A minibinder for Mycobacterium tuberculosis dTDP-4-dehydrorhamnose 3,5-epimerase

The binder covers a patch of strands and neighbouring loops on dTDP-4-dehydrorhamnose 3,5-epimerase from Mycobacterium tuberculosis, where exposed hydrophobic side chains lie among charged ones. It is a 78-residue minibinder that faces this surface with three strands. Every structure and outcome described here is a computed prediction, and none is a laboratory measurement.

Target sequence: MKARELDVPGAWEITPTIHVDSRGLFFEWLTDHGFRAFAGHSLDVRQVNCSVSSAGVLRGLHFAQLPPSQAKYVTCVSGSVFDVVVDIREGSPTFGRWDSVLLDDQDRRTIYVSEGLAHGFLALQDNSTVMYLCSAEYNPQREHTICATDPTLAVDWPLVDGAAPSLSDRDAAAPSFEDVRASGLLPRWEQTQRFIGEMRGT

Starting binder: MNRDDENYLYPNIIFRADDTPRGYRVNIFVFLQRGGKRIGFVGYAKIRFERLEDARRLAREVERLARENDNVVADVRV

Structure prediction before any mutation:
């Protein structure tokens, strides 16, 4: 596997080595050695999620309060999604910035979203199937949403002209980035770095 | 066929450059367009430049291509 850090520190694009033969293809989605080489610690998998989305469905932006937050190791097993990370860590050198990875069933890339970051994706095809490993189980008291189309964050979602994204009721009602920041829920950069640094020390 | 034909299908290139702590990121989206509407997503490319002028040079070439070719539309922001 090859790992490339995105323009948001702590987010990574991962490209597998794909082996093709007459039966189809094979690749190692996650190896502990490969993950530790870029992250400096193992991924402690506590939950695995799967979603299937129609074209134009947007899920996000989602984050969890730190500690412990929730890291995500995300791939698209069928179809295609535009996967986005947003830096919501107060005090970060890239606070308010976003980056992306195209996740599809051709390049078979993964995005790693470390603790403290916001995450979302736009399905580009019907039946886009996303699977992701999580470092923590679902905790509704500590998980929150931010408006995915917030004009301050200015994520360039590749929406088709004249079509609004399809959102859940929760995501559609999400507060602005400014309102979430004002509520005091955003992770802090220094605390995030300390939290992750402790995982590397083990 | 030309872009005025309601049934004519052509590429639309969306070019967006942002500064980052590690240089300038260019996001390029390609859509299919018909009758002035984006009807499908074709692809996405991400290119990093160390210098703003290199990103601006690419933007100028994309705009030139669109001006010189009736079958190409570009929407450029730097």

At the start, the binder's F29, F31 and F41 cover target F82, L124, P158 and L159. Binder R22, R25, K46 and R48 form salt bridges with an acidic group, target E5, D7 and D99. Each trial mutates the working design, meaning the best binder so far, and residues belong to the binder unless marked as the target's.

Trial 1 makes F29K, R38M and K46V, and predicted binding is greatly reduced. F29 on strand 2 had rested against target F82, D156 and P158, R38 against target V160 and D161, and K46 had paired with target D99. The mutant cannot be placed reliably. Putting a charge on hydrophobic surface while removing a salt bridge is a plausible cause.

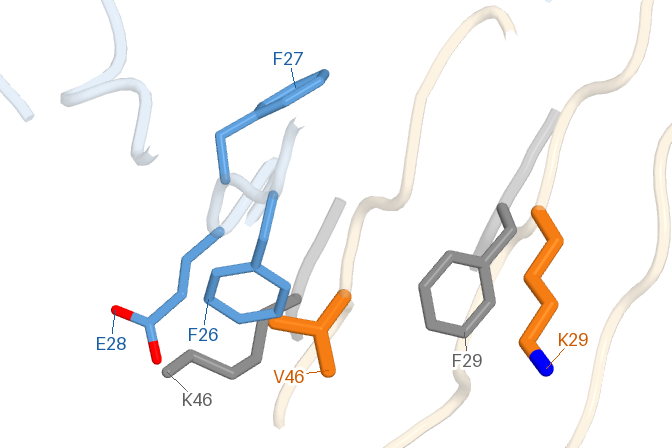
K46V and F29K near target F26, F27 and E28, with the old binder laid onto the new pose, old side chains gray, new ones orange and target residues blue. The close-ups each come from a single predicted structure, whose polar contacts are dashed; the text counts only contacts that most of the models share.

In trial 2, R22F, F31L and R38K are predicted to diminish binding sharply. Phenylalanine cannot keep the salt bridge from loop residue R22 to target E5, and leucine offers less surface than the F31 ring did to target P158 and L159. Either might matter, but no dependable pose emerges.

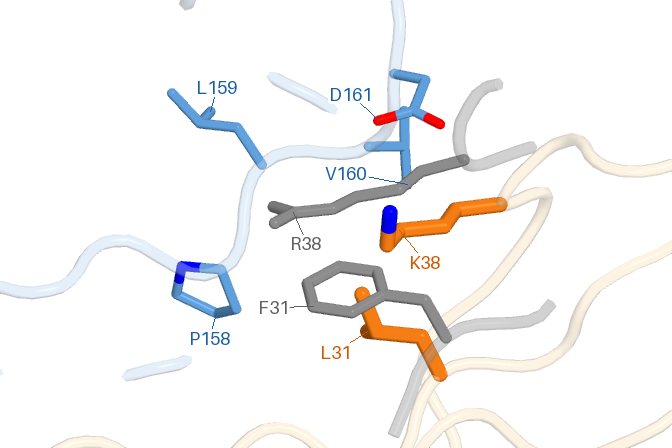
R38K and F31L with target P158, L159, V160 and D161.

Trial 3 pairs T20S with R48N and leaves predicted binding unchanged. Serine loses the threonine's contact with target D7, while N48 trades a salt bridge to that aspartate for a hydrogen bond. New packing along strand 1 may compensate. The starting binder remains the working design.

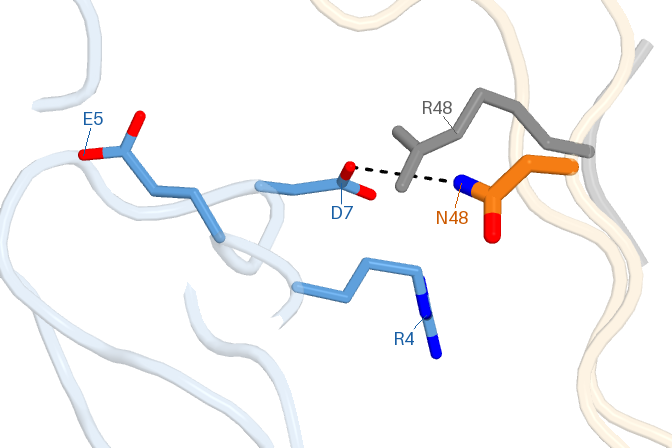
R48N with target R4, E5 and D7.

With T20Y, N27Y and R48S, trial 4 is inferior by the score. T20 and R48 had both contacted target D7, and N27 had only grazed target W98 and S100. The new placement is uncertain, so the contacts cannot separate the effect of added bulk from that of the missing salt bridge.

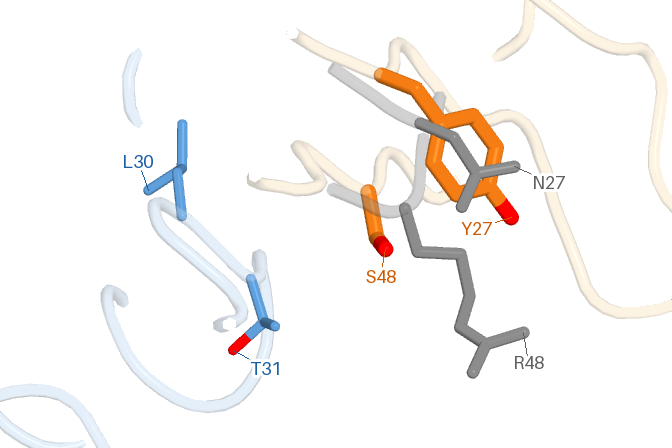
R48S and N27Y near target L30 and T31, with the old binder laid onto the new pose.

Trial 5 changes strand 3 through R38Y, F41L and R48Y, and predicted binding is much reduced. The original residues had touched target V160 and D161, target L124 and P158, and target D7, respectively. Altering all three supports may leave too little to hold this binder, which finds no convincing position.

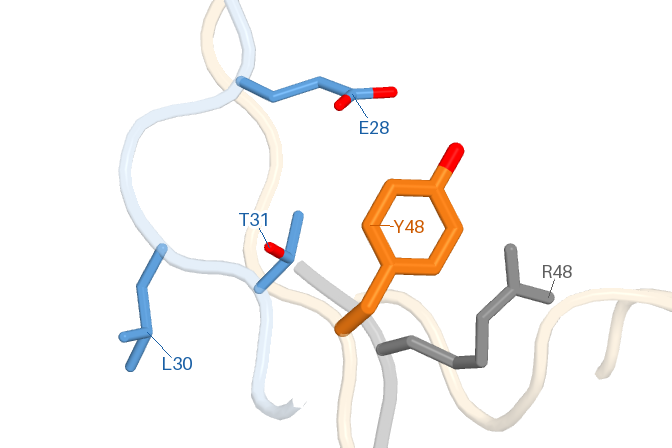
R48Y near target E28, L30 and T31, with the old binder laid onto the new pose.

R22Y, R25H and K46Y make trial 6 far inferior by the score. The three basic residues had supplied salt bridges to target E5, D7 and D99, along with hydrogen bonds to the target backbone. Largely neutral rings probably suit that acidic area poorly when introduced together, though the pose is too uncertain to show it.

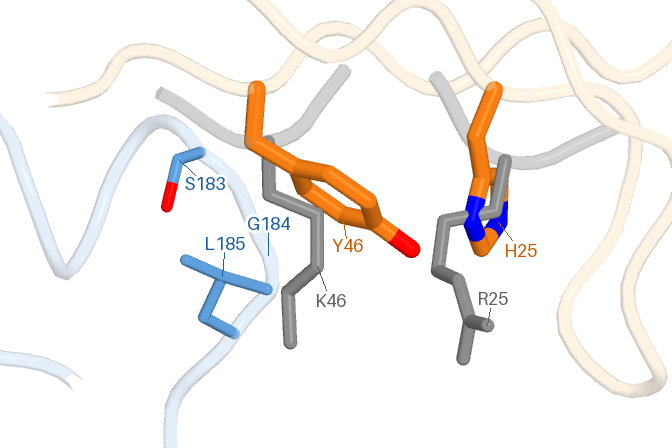
K46Y and R25H near target S183, G184 and L185, with the old binder laid onto the new pose.

Trial 7 puts N12Y and D18R on strand 1 and is predicted to boost binding greatly. N12 had no stable contact, whereas Y12 lies against target V160 and D161 and hydrogen bonds to the latter's backbone. D18 had only brushed target W98, whereas R18 forms a salt bridge with target D156 and a hydrogen bond to the backbone of target A154. The binder shifts, bringing I14 onto target P158 and V160. Strand 1 now appears to grip this loop at both ends, although neither mutation can be credited alone. Both enter the working design.

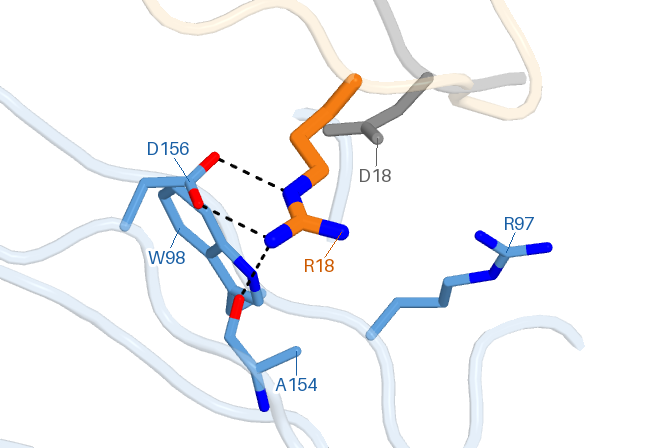
D18R with target R97, W98, A154 and D156.

Trial 8 brings R18K, Q33F and R60D, and predicted binding is improved. F33 packs against target V160, which glutamine had scarcely reached. K18 gives up the arginine's polar contacts and leans on target W98, while position 60, in the helix, makes no lasting contact before or after. Better hydrophobic coverage is a reasonable but unisolated explanation. All three mutations are carried forward.

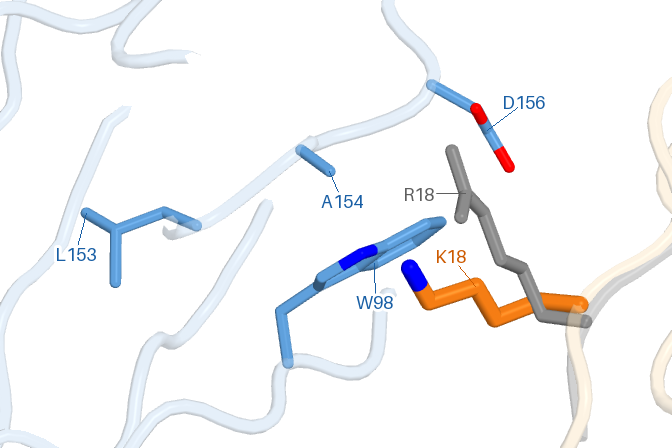
R18K with target W98, L153, A154 and D156.

In trial 9, R16D, R22I and F41H are predicted to diminish binding severely. D16 places a negative charge beside target D156, where arginine had packed, and I22 loses the salt bridge that R22 now makes with target D7. H41 leaves target S80, L102, L124 and Q125 for target Q106. Poorer charge matching and lost hydrophobic packing may both contribute.

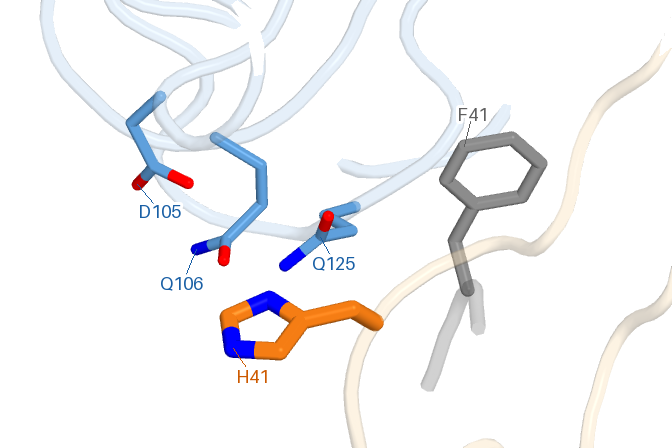
F41H near target D105, Q106 and Q125, with the old binder laid onto the new pose.

After R22K and R25L in trial 10, predicted binding is about the same. Lysine preserves the salt bridge to target D7. L25 gives up the arginine's bridges to target D7 and D99 and its hydrogen bond to the backbone of target W98, although K18 gains a bond there. The contacts do not fully explain this tolerance. Neither mutation is kept.

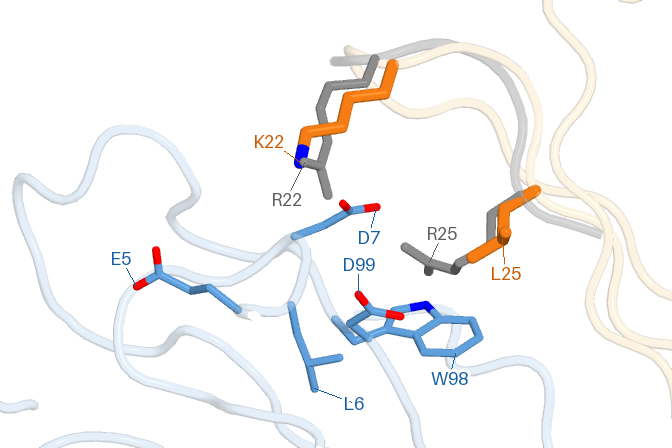
R25L and R22K with target E5, L6, D7, W98 and D99.

Trial 11, with F31V, F33S and Y44W, is far inferior by the score. F31 had covered target L124, P158 and V160, F33 had shared that valine, and Y44 had met target L102. No trustworthy pose remains. Removing two rings probably strips away much of the hydrophobic contact, and the larger tryptophan may also fit badly.

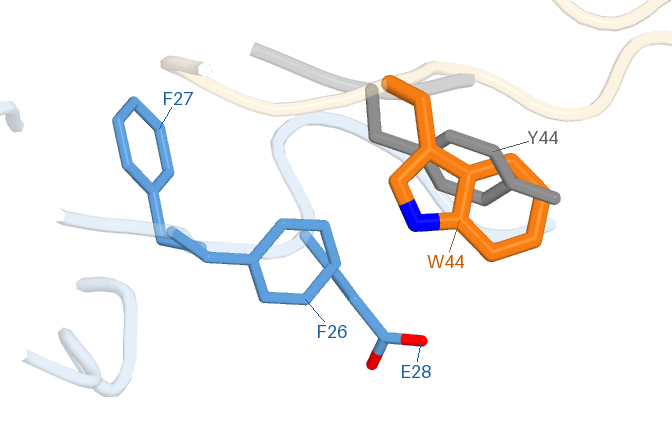
Y44W near target F26, F27 and E28, with the old binder laid onto the new pose.

Trial 12 combines N2S, N27E and R38K, and predicted binding is strongly reduced. Position 2 stays out of contact, and K38 meets target V160 where arginine had met target A55. E27 loses most of the asparagine's packing against target F82, perhaps because a carboxylate is costly beside that ring. Hydrogen bonds from Y12, D19 and R25 also disappear.

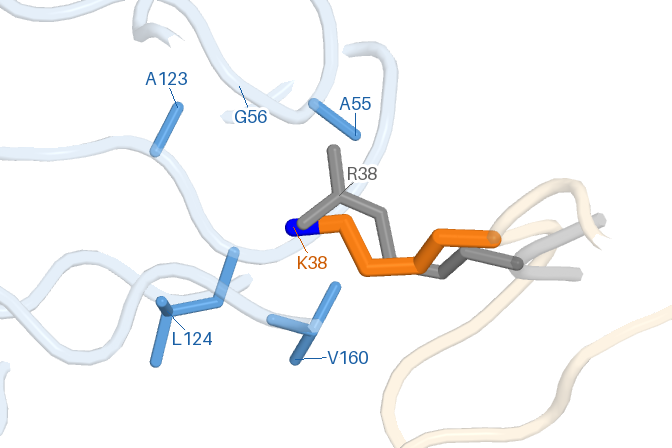
R38K with target A55, G56, A123, L124 and V160.

K18R, N27L and F41L leave predicted binding unchanged in trial 13. R18 trades target W98 for its earlier bonds to target A154 and D156, and L27 reaches target W98 as well as target F82. L41 retains only target L102 among the phenylalanine's partners. Gains and losses may cancel, and the working design stays as it is.

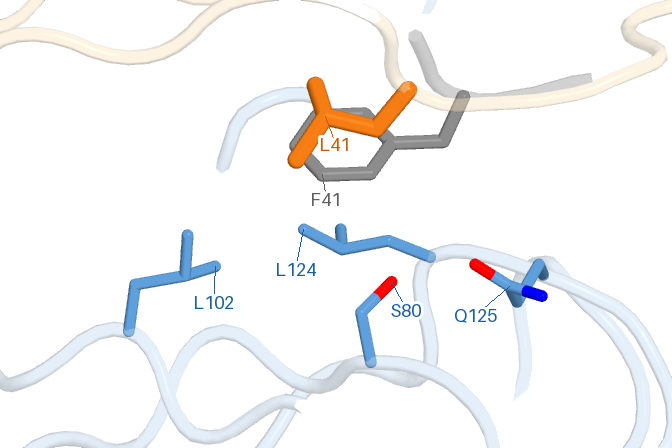
F41L with target S80, L102, L124 and Q125.

Trial 14 applies R38Y, F41L and R48Y, and is slightly superior by the score. Y38 exchanges packing on target A55 for a hydrogen bond to the backbone of target L124, and L41 again keeps only target L102. Y48 replaces the salt bridge to target D7 with packing and a hydrogen bond, removing a positive charge near target R4. All three are adopted. The same set fared very badly in trial 5, which suggests that the contacts acquired since then let the binder accommodate it.

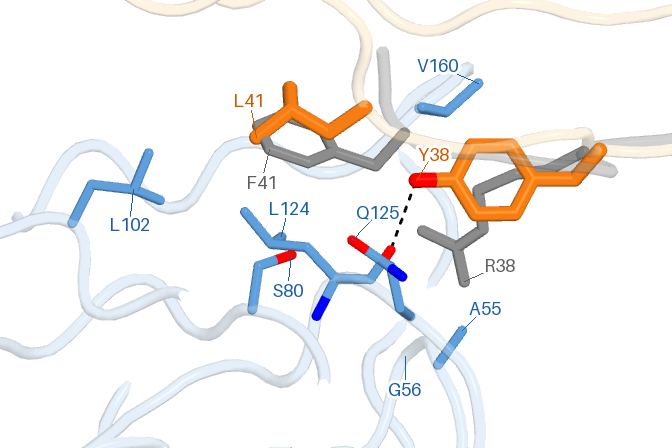
F41L and R38Y with target A55, S80, L102, L124, Q125 and V160.

In trial 15, I14P, P21F and F31Y are predicted to diminish binding greatly. P14 loses the isoleucine's hold on target P158 and V160, and proline, lacking a backbone amide hydrogen, may distort the strand. F21 only skims target R97, where P21 had packed. Y31 hydrogen bonds to the backbone of target L159 but leaves target L124 and V160. The binder shifts, and Y12 loses contacts with target V160 and D161.

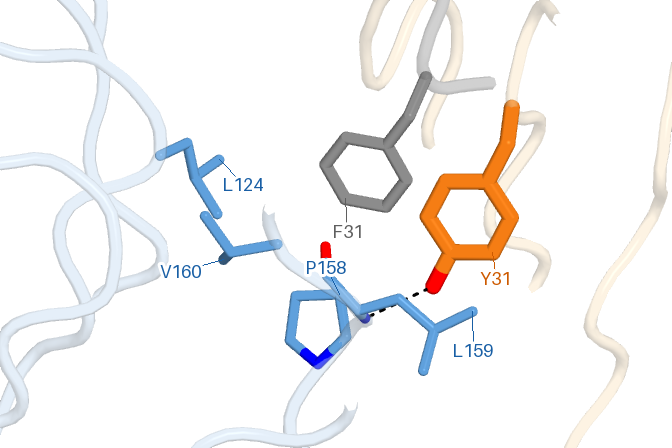
F31Y with target L124, P158, L159 and V160.

Trial 16 introduces L9E, P11Y and K18R, and predicted binding is slightly improved. Positions 9 and 11 have no persistent target contact in either form. K18 had by now been touching target W98 and bonding to the backbone of target A154. R18 keeps that bond and adds a salt bridge to target D156, which may explain the gain, though the other two could act indirectly. All three join the working design.

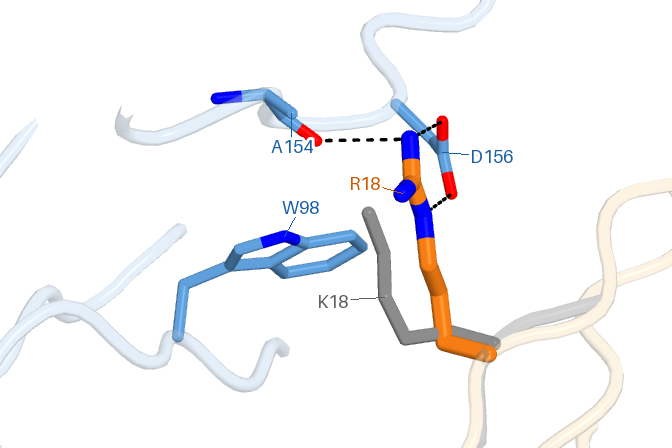
K18R with target W98, A154 and D156.

With Y12M, I14W and Y38L, trial 17 is about level by the score. M12 still lies against target V160 and D161 without the tyrosine's hydrogen bond. W14 spreads over target D156, W157 and P158 but leaves target V160, while L38 loses the bond to target L124 and most of its packing. Broader contact elsewhere may offset these losses. The mutations are not retained.

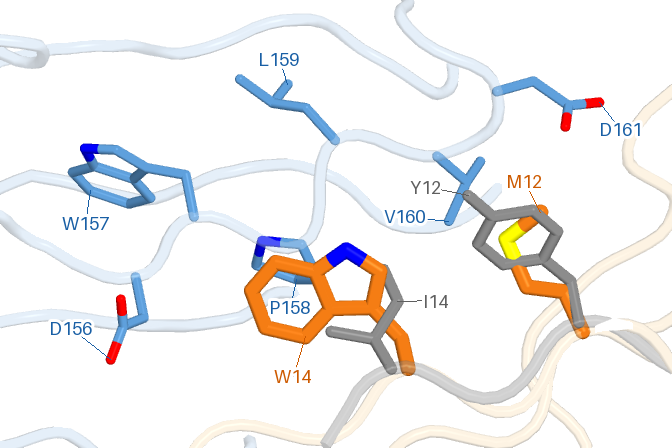
I14W and Y12M with the target loop from D156 to D161.

Trial 18 makes R18Y, T20H and R25Y, and predicted binding is reduced. Y18 turns from target A154 and D156 to target W98 and D99, and H20 gains a hydrogen bond to target D7. Y25 loses the bridges to target D7 and D99, and R22 loses its own to target D7. Since R25 was replaceable in trial 10, the combined loss of charge pairs is a likelier cause than that arginine's absence alone.

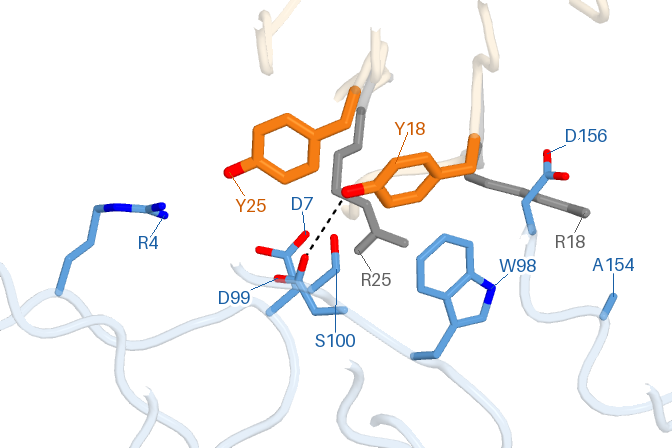
R25Y and R18Y with target D7, W98, D99, A154 and D156.

E9L, R18H and L41F make trial 19 far inferior by the score. Position 9 had no stable contact, L41 had touched target L102, and both return to residues present in earlier working designs. Suspicion therefore falls on the short, mostly neutral H18, which is unlikely to reproduce the arginine's bonds to target A154 and D156. With three changes and no reliable pose, this remains an inference.

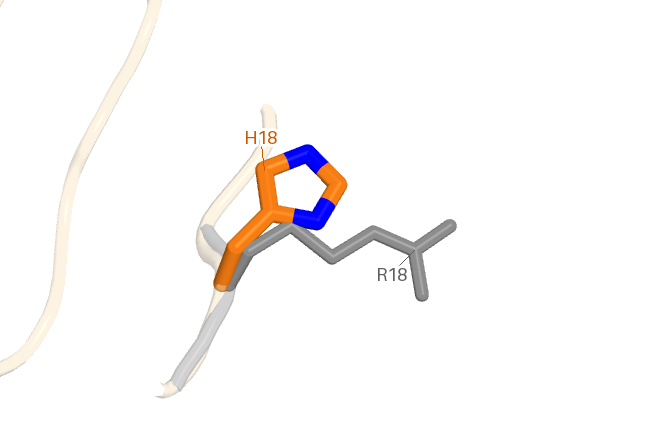
R18H, with the old binder laid onto the new pose and no target residue close enough to draw.

The best design overall comes from trial 16 and carries L9E, P11Y, N12Y, D18R, Q33F, R38Y, F41L, R48Y and R60D. It is far superior to the starting binder by the score, and its interface is predicted with confidence.

Final binder: MNRDDENYEYYYIIFRARDTPRGYRVNIFVFLFRGGKYIGLVGYAKIYFERLEDARRLADEVERLARENDNVVADVRV

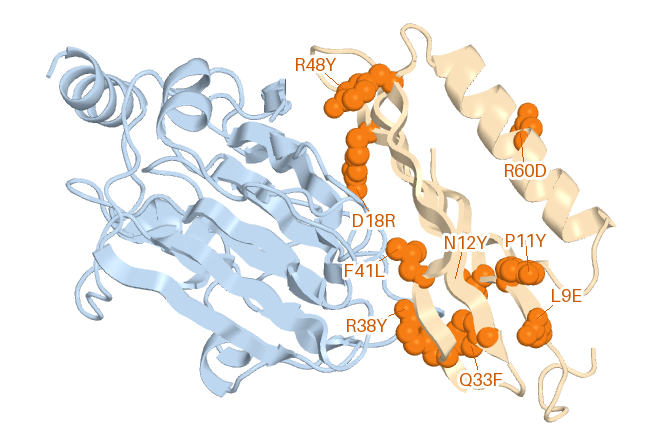
The whole final complex, with the target pale blue, the binder pale orange and side chains that differ from the start as orange spheres.

The predictions favor a binder that grips the target loop from A154 to D161 and covers the hydrophobic surface beside it. That calls for sizeable nonpolar or aromatic side chains at positions 12 and 14, either tyrosine with isoleucine or methionine with tryptophan, and phenylalanines at 29, 31 and 33 over target F82, L124, P158 and V160. Position 18 does best with a long basic side chain, with arginine reaching target D156. Once these contacts are present, strand 3 accommodates Y38 at target L124, L41 and Y44 at target L102, and Y48 at target D7.

Around target D7 and D99, the predictions favor keeping positive charge, supplied by arginine or lysine at 22 together with K46 and R25, although R25 can give way to leucine in at least one setting. The cautions all come from combined mutations, so each is provisional. They are to avoid removing several basic residues at once, placing acids at 16 or 27, putting rings at 18 or 22, introducing proline at 14, replacing F31, or making positions 29, 33 and 41 polar.